Researcher: The target is a 4Fe-4S ferredoxin-type domain-containing protein: MAIIITDECINCGACEPECPNTAIYEGGVEWSYEEGTEVEGDFQLHNGKTANAGLMNEPVSDDFYFIVSDKCTECVGFHEEPQCAAVCPVDCCLPDPEHVETEATLLQKKAIMHPSEE

The starting binder is an antibody Fv with heavy and light variable domains: VH: QVQLQQSGPRLVRPSQTLSLTCAISGDSVNSKGAIWSWIRQSPSRGLEWLGRTLYSSPWYDDYAVSVKSRITVNPDTSRNQFTLQLNSVTPEDTALYYCARIVFYDKDPSQVFGYWGQGTLVTVSS VL: QSALTQPASVSGSPGQSITISCTGTSSDVRNLKYVSWYQQHPDKAPKVLLYEVSKRPSGVSSRFSGSKSGNTASLTISGLQAEDQADYHCSSYASGRTHVFGGGTKLTVL

Here is the predicted structure of the unmutated complex.
Amino acid sequence: MAIIITDECINCGACEPECPNTAIYEGGVEWSYEEGTEVEGDFQLHNGKTANAGLMNEPVSDDFYFIVSDKCTECVGFHEEPQCAAVCPVDCCLPDPEHVETEATLLQKKAIMHPSEE
Amino acid sequence: QVQLQQSGPRLVRPSQTLSLTCAISGDSVNSKGAIWSWIRQSPSRGLEWLGRTLYSSPWYDDYAVSVKSRITVNPDTSRNQFTLQLNSVTPEDTALYYCARIVFYDKDPSQVFGYWGQGTLVTVSS
Amino acid sequence: QSALTQPASVSGSPGQSITISCTGTSSDVRNLKYVSWYQQHPDKAPKVLLYEVSKRPSGVSSRFSGSKSGNTASLTISGLQAEDQADYHCSSYASGRTHVFGGGTKLTVL
Repeated sequence: MAIIITDECINCGACEPECPNTAIYEGGVEWSYEEGTEVEGDFQLHNGKTANAGLMNEPVSDDFYFIVSDKCTECVGFHEEPQCAAVCPVDCCLPDPEHVETEATLLQKKAIMHPSEE
Repeated sequence: QVQLQQSGPRLVRPSQTLSLTCAISGDSVNSKGAIWSWIRQSPSRGLEWLGRTLYSSPWYDDYAVSVKSRITVNPDTSRNQFTLQLNSVTPEDTALYYCARIVFYDKDPSQVFGYWGQGTLVTVSS
Repeated sequence: QSALTQPASVSGSPGQSITISCTGTSSDVRNLKYVSWYQQHPDKAPKVLLYEVSKRPSGVSSRFSGSKSGNTASLTISGLQAEDQADYHCSSYASGRTHVFGGGTKLTVL
């Protein structure tokens, strides 16, 4: 499953540098697919949808740190467990029941964002 | 109950390093999620947040842009304290310096300075 | 100057209500959702009065209330008393995991 940050977040920022894909952003900050990844220009997401790597997208939350689910691999292929959850002092980084993904899908997401690490 | 006790010099010469210590009782400096901060107060700028350190395996630091190139906040787990180092001081760094701890109320994300040290007046002068 | 602007001074008579404003002047202090207020008597450290605009910690009198409208937060002190004479500071969480304080307001009780 992708990871989400709940409204129990205290905005401490400990989780942000631990994400291998730069999927975690401060509340209110615009985000892009290219940040922390190897994607450039127009590319295909794991679900076949076309996205633009440099396009800045609206923040997912104005109030709390947030995780961009399309950039989240649950650390599969990097670590044995999600690092954002491991460091969160209030345990607000939890599995997202709205984004249940297989290990195969999570590895595909990693390969798309980090092709040189294959 | 958390208590913060400050110590350090009251006079520092220009271009030297200002070093202040905040000793903690009633909590551990490396309690997970604890946020330890330095704030100063002067007549011309009022209260000015300088920076903080946070323990959440490992340590995470953030500093005000105005002092970022000169400041370090260092925890010391063996003495249960944290320090402020401010390099290359000028007379504009003359202020009353406070250490403080963030308190969280309920599930509210507000970071509130709930515990304060007694303050240390530091004069930077030739 | 600070990204939060307060009047330099306000005054009132015992029993009256007064309001101190805190206005955000920078995008770094977005929507003032996390505004806190501190009271500071002479020669003492600040003490929290309100957090998240209007919430009171245990032990703070209900005479202190808070609100916001647009980019301005307000502290209201009703039933003004002599011991309310102090400096009052607003603060906000700001982007980049930082905090800002307003310039402070000196309250005089006549």

Where is the site?

Modeller: It lies mostly on target loops, including I10 to A14, E26 to V29, D63, Y65 and P89, with helical portions at E16 to E18, A86 and V87. Numbering is sequential along each chain, rather than by an antibody scheme. All structures and outcomes here are computed predictions, and none is an assay result.

Researcher: What does heavy K32M do, in CDR-H1?

Modeller: The start, our initial working design, has no reliable pose, so the lysine's contacts are unknown. With methionine, predicted binding is reduced. This candidate cannot be placed reliably either, so contacts offer no explanation.

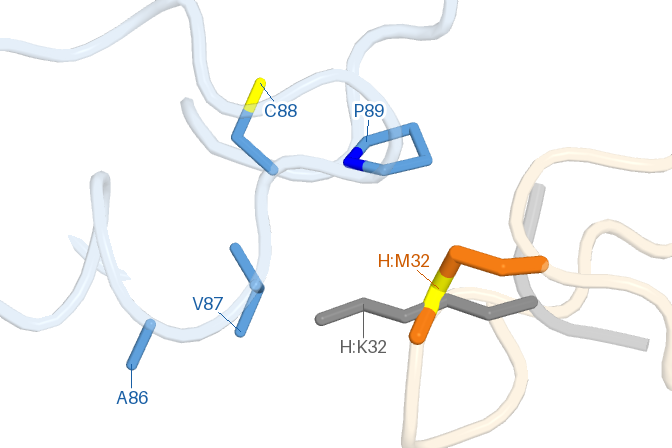
Heavy K32M, with the old side chain gray, the new one orange and target residues A86 to P89 blue. Each close-up shows one of several predicted models, with close polar atoms joined by dashes; the text counts only contacts that most of the models share.

Researcher: And heavy Y60G, in CDR-H2?

Modeller: The tyrosine's partners are likewise unknown. The modelled interaction gets weaker. The pose stays uncertain, though glycine removes an aromatic surface and may loosen the loop.

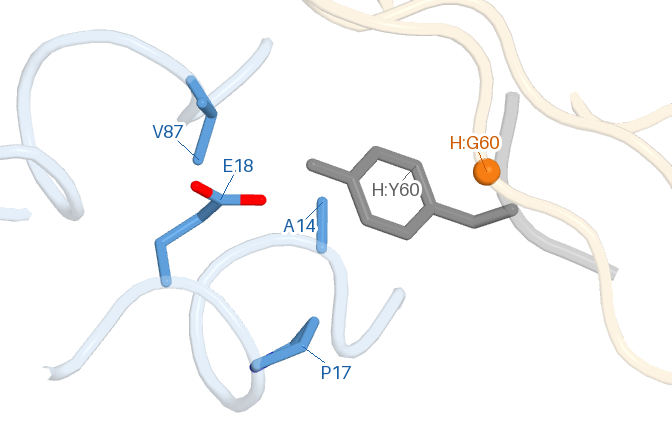
Heavy Y60G with target A14, P17, E18 and V87.

Researcher: What about reversing a charge in CDR-L1 with light K33D?

Modeller: No contacts can be assigned to this lysine in the start. The candidate is inferior by the score. It also lacks a dependable pose, but an added negative charge plausibly suits this acidic target poorly.

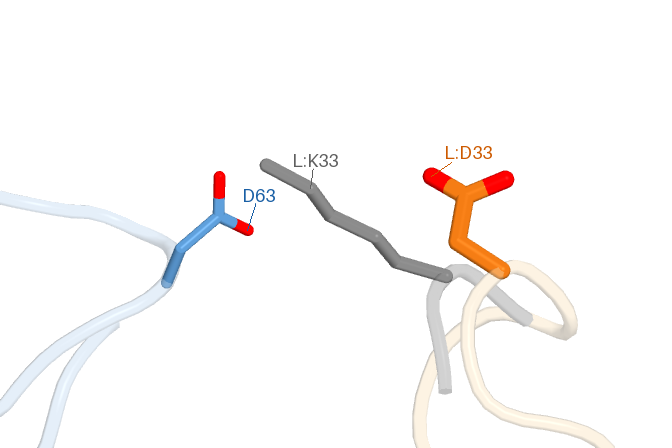
Light K33D with target D63.

Researcher: How does heavy K32S fare?

Modeller: It swaps the same unplaced CDR-H1 lysine for a small polar residue, and is predicted to diminish binding. The pose remains unresolved. Methionine and serine both remove the positive charge, which may be their shared cost.

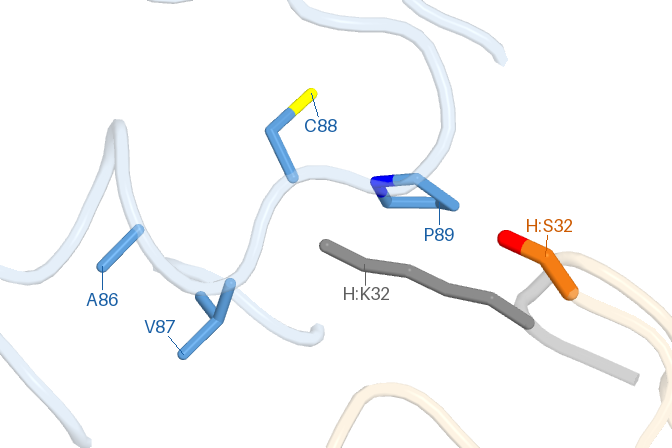
Heavy K32S with target A86 to P89.

Researcher: What happens with light S95R, in CDR-L3?

Modeller: The serine's contacts are undetermined. Predicted binding is improved, and this candidate becomes the working design. It has a credible pose, in which the arginine just brushes target E26, G27 and G28. Such light contact explains little, though general attraction to an acidic surface may help.

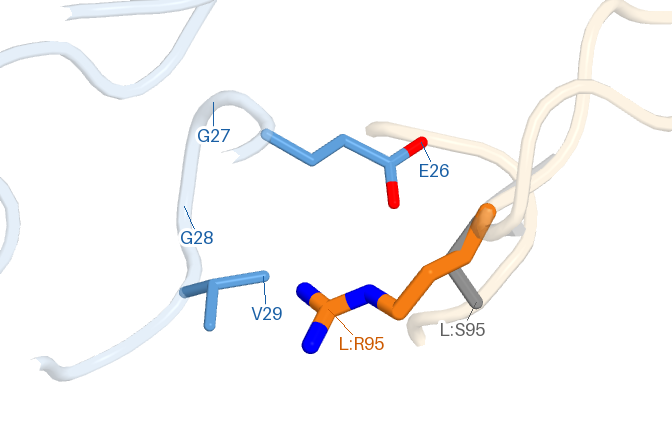
Light S95R with target E26 to V29.

Researcher: On that background, what does heavy L54Y do?

Modeller: This CDR-H2 leucine rests against target C12. With tyrosine, the modelled interaction gets much weaker. The pose becomes uncertain, suggesting that the larger, rigid ring does not fit where leucine does.

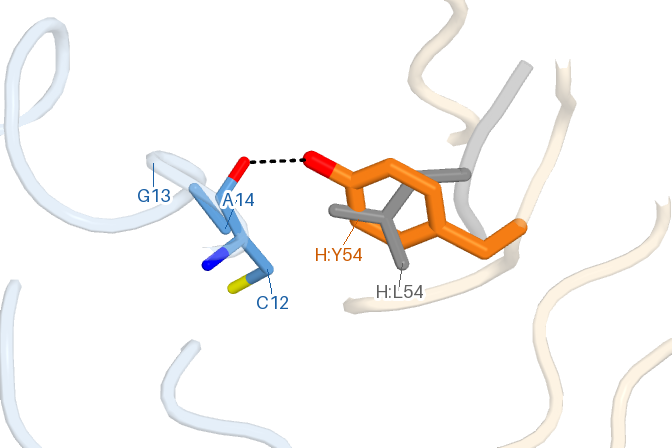
Heavy L54Y with target C12, G13 and A14.

Researcher: And light R95K?

Modeller: The arginine grazes target E26 to G28. Predicted binding is essentially unchanged, and the working design keeps arginine. Lysine skims only target E26. Elsewhere, heavy Q111 gains a hydrogen bond to the target N11 backbone, while light R30 loses its bond to the target D63 backbone and light R97 its packing against target C12. Either positive side chain seems to serve.

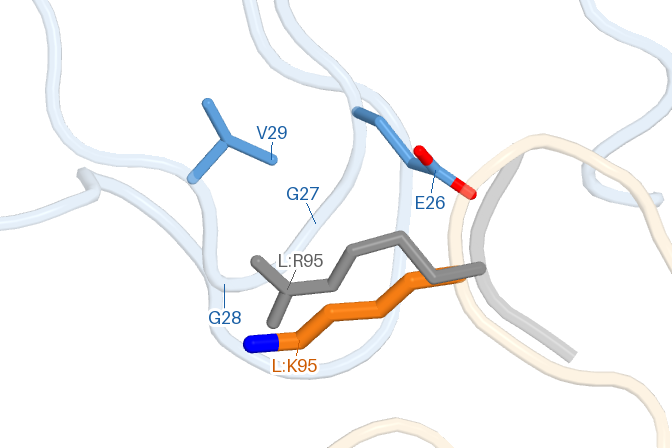
Light R95K with target E26 to V29.

Researcher: What about heavy S56W, in CDR-H2?

Modeller: The serine hydrogen-bonds to the backbone of target V87. This candidate is far inferior by the score, with no trustworthy pose. Tryptophan removes the hydroxyl and probably crowds a spot where the two proteins approach closely.

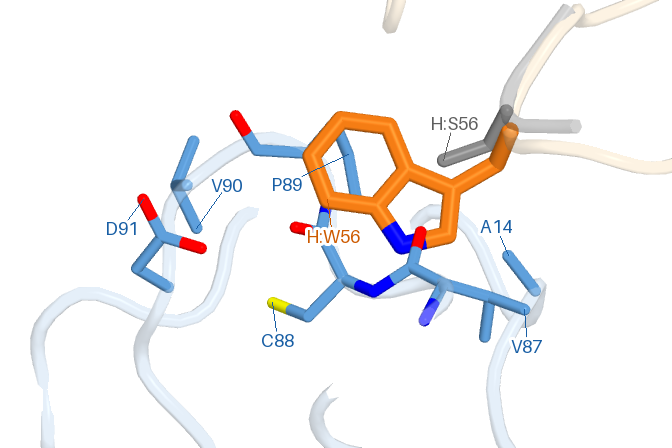
Heavy S56W laid onto the earlier design's pose, with target A14 and V87 to D91.

Researcher: How does light R97G compare?

Modeller: This CDR-L3 arginine lies against target C12, G13 and Y65, forms a salt bridge with target E16 and hydrogen-bonds to Y65. Predicted binding is greatly reduced. The complex can no longer be placed with confidence, likely because glycine supplies none of that side-chain chemistry.

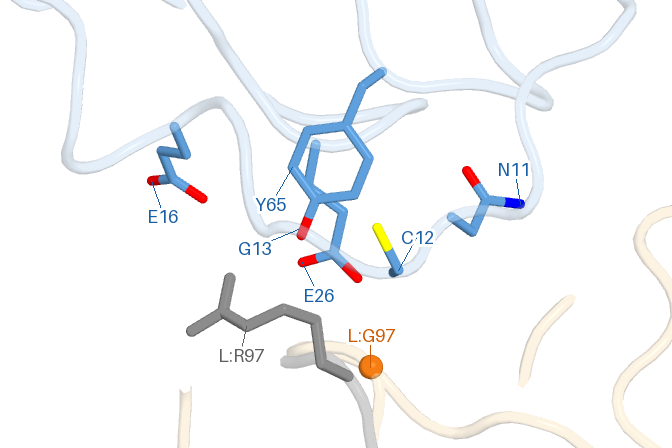
Light R97G laid onto the earlier design's pose, with target residues including C12, G13, E16 and Y65.

Researcher: And light R30K, in CDR-L1?

Modeller: The arginine makes a salt bridge with target E26 and a hydrogen bond to the target D63 backbone. The edit is predicted to diminish binding. Lysine makes neither interaction and only grazes target G27. Charge alone appears insufficient here, perhaps because arginine's broad guanidinium group can reach several partners at once.

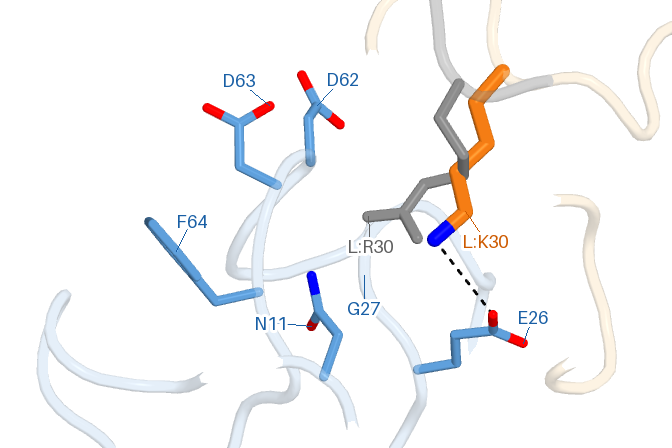
Light R30K with target residues including E26, G27 and D63.

Researcher: What does heavy K32Y do?

Modeller: In the working design, this lysine hydrogen-bonds to the target A86 backbone and leans on target P89. The modelled interaction gets far weaker, and no reliable pose remains. All three replacements discard the charged, flexible tip, and tyrosine's bulk may add to the cost, although the other two are judged on a different background.

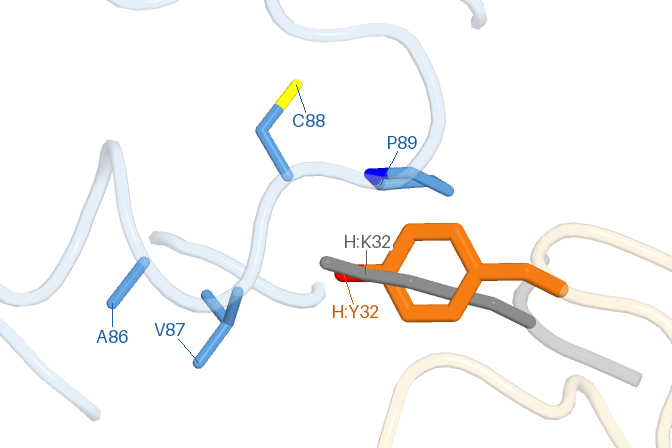
Heavy K32Y with target A86 to P89.

Researcher: What about heavy P58R, in CDR-H2?

Modeller: The proline makes only glancing contact with target E18. The edit is predicted to boost binding and joins light S95R in the working design. Arginine forms a salt bridge with E18, the likeliest source of the gain. Heavy S56 also gains packing against target P89, and heavy S57 and Q111 gain hydrogen bonds to the backbones of target A86 and N11, respectively. Light R97 loses its packing against target C12.

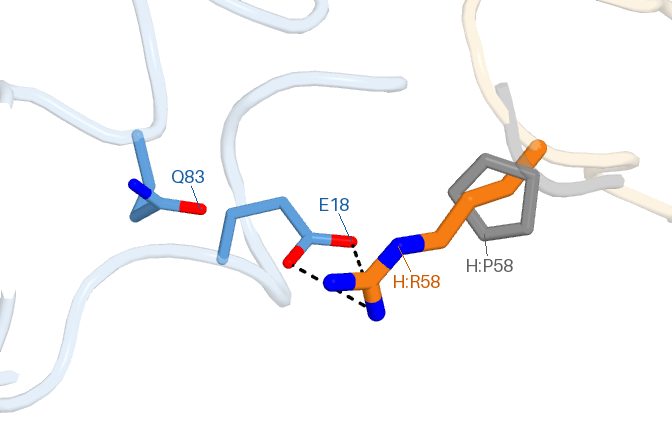
Heavy P58R with target E18 and Q83.

Researcher: And heavy Y55L, in the same loop?

Modeller: The tyrosine has no consistent contact with the target. Predicted binding is sharply reduced. Leucine has none either, and heavy S57 loses its hydrogen bond to target A86. Contacts hardly explain so large a drop, but the tyrosine may support the loop's shape.

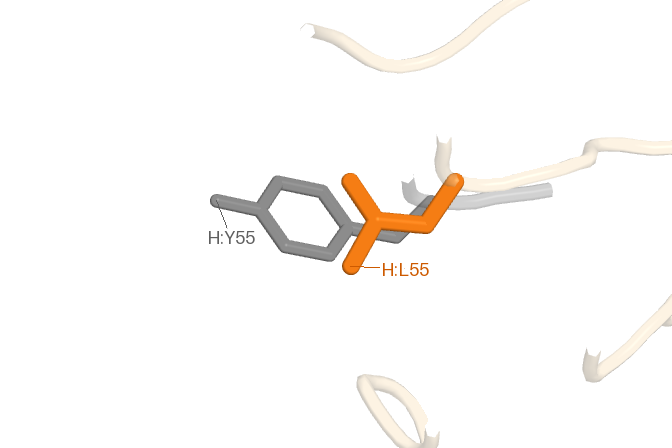
Heavy Y55L, with the old binder laid onto the new pose and no target residue near enough to draw.

Researcher: How does heavy S57V fare?

Modeller: This CDR-H2 serine hydrogen-bonds to the target A86 backbone and sits against target V87. The candidate is superior by the score and becomes the working design. Valine gives up the bond but keeps the V87 contact, while heavy L54 gains packing against target A14 and light R95 gains a hydrogen bond to the target G27 backbone. A nonpolar partner probably suits V87 better, and the serine's bond appears dispensable.

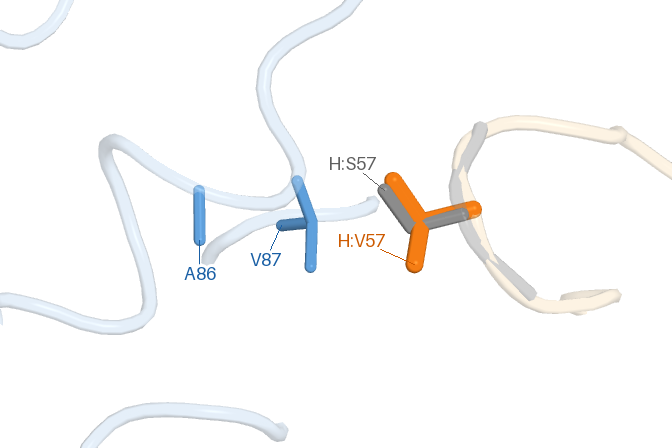
Heavy S57V with target A86 and V87.

Researcher: Which design is best overall?

Modeller: The one carrying heavy S57V/P58R and light S95R. Its predicted binding is greatly improved over the start, and its interface is modelled with moderate confidence: VH: QVQLQQSGPRLVRPSQTLSLTCAISGDSVNSKGAIWSWIRQSPSRGLEWLGRTLYSVRWYDDYAVSVKSRITVNPDTSRNQFTLQLNSVTPEDTALYYCARIVFYDKDPSQVFGYWGQGTLVTVSS VL: QSALTQPASVSGSPGQSITISCTGTSSDVRNLKYVSWYQQHPDKAPKVLLYEVSKRPSGVSSRFSGSKSGNTASLTISGLQAEDQADYHCSSYARGRTHVFGGGTKLTVL

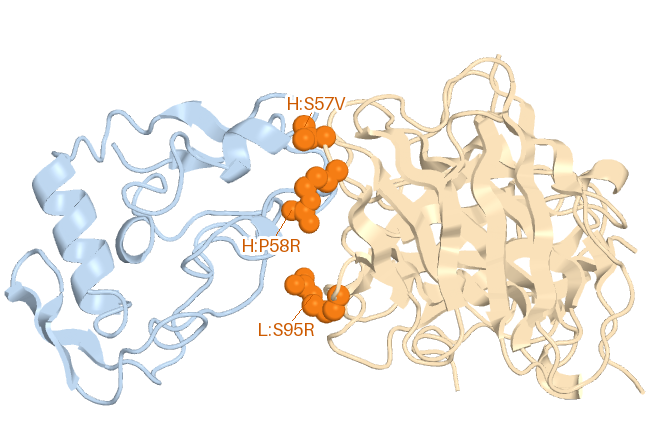
The whole final complex, with the target pale blue, the binder pale orange and side chains that differ from the start as orange spheres.

Researcher: What does this target want from a binder?

Modeller: The predictions favor positive side chains facing its acidic residues: heavy R58 at target E18, light R97 at target E16, light R30 at target E26 and light K33 at target D63. Light position 30 prefers arginine to lysine, whereas light 95 accepts either. Heavy 32, against target P89, does best with lysine.

They also favor close packing by CDR-H2: leucine at heavy 54 against target C12 and A14, a small hydrogen-bonding serine at heavy 56 and nonpolar valine at heavy 57 by target V87, and tyrosine at heavy 60 over target A14 and P17. Heavy F104, P109 and Q111 and light Y93 cover target I10 and N11, though no edit tests them.

The predictions argue against aromatic bulk at heavy 32, 54 and 56, glycine at heavy 60 or light 97, and negative charge at light 33. They also favor keeping heavy Y55, despite its lack of steady target contact.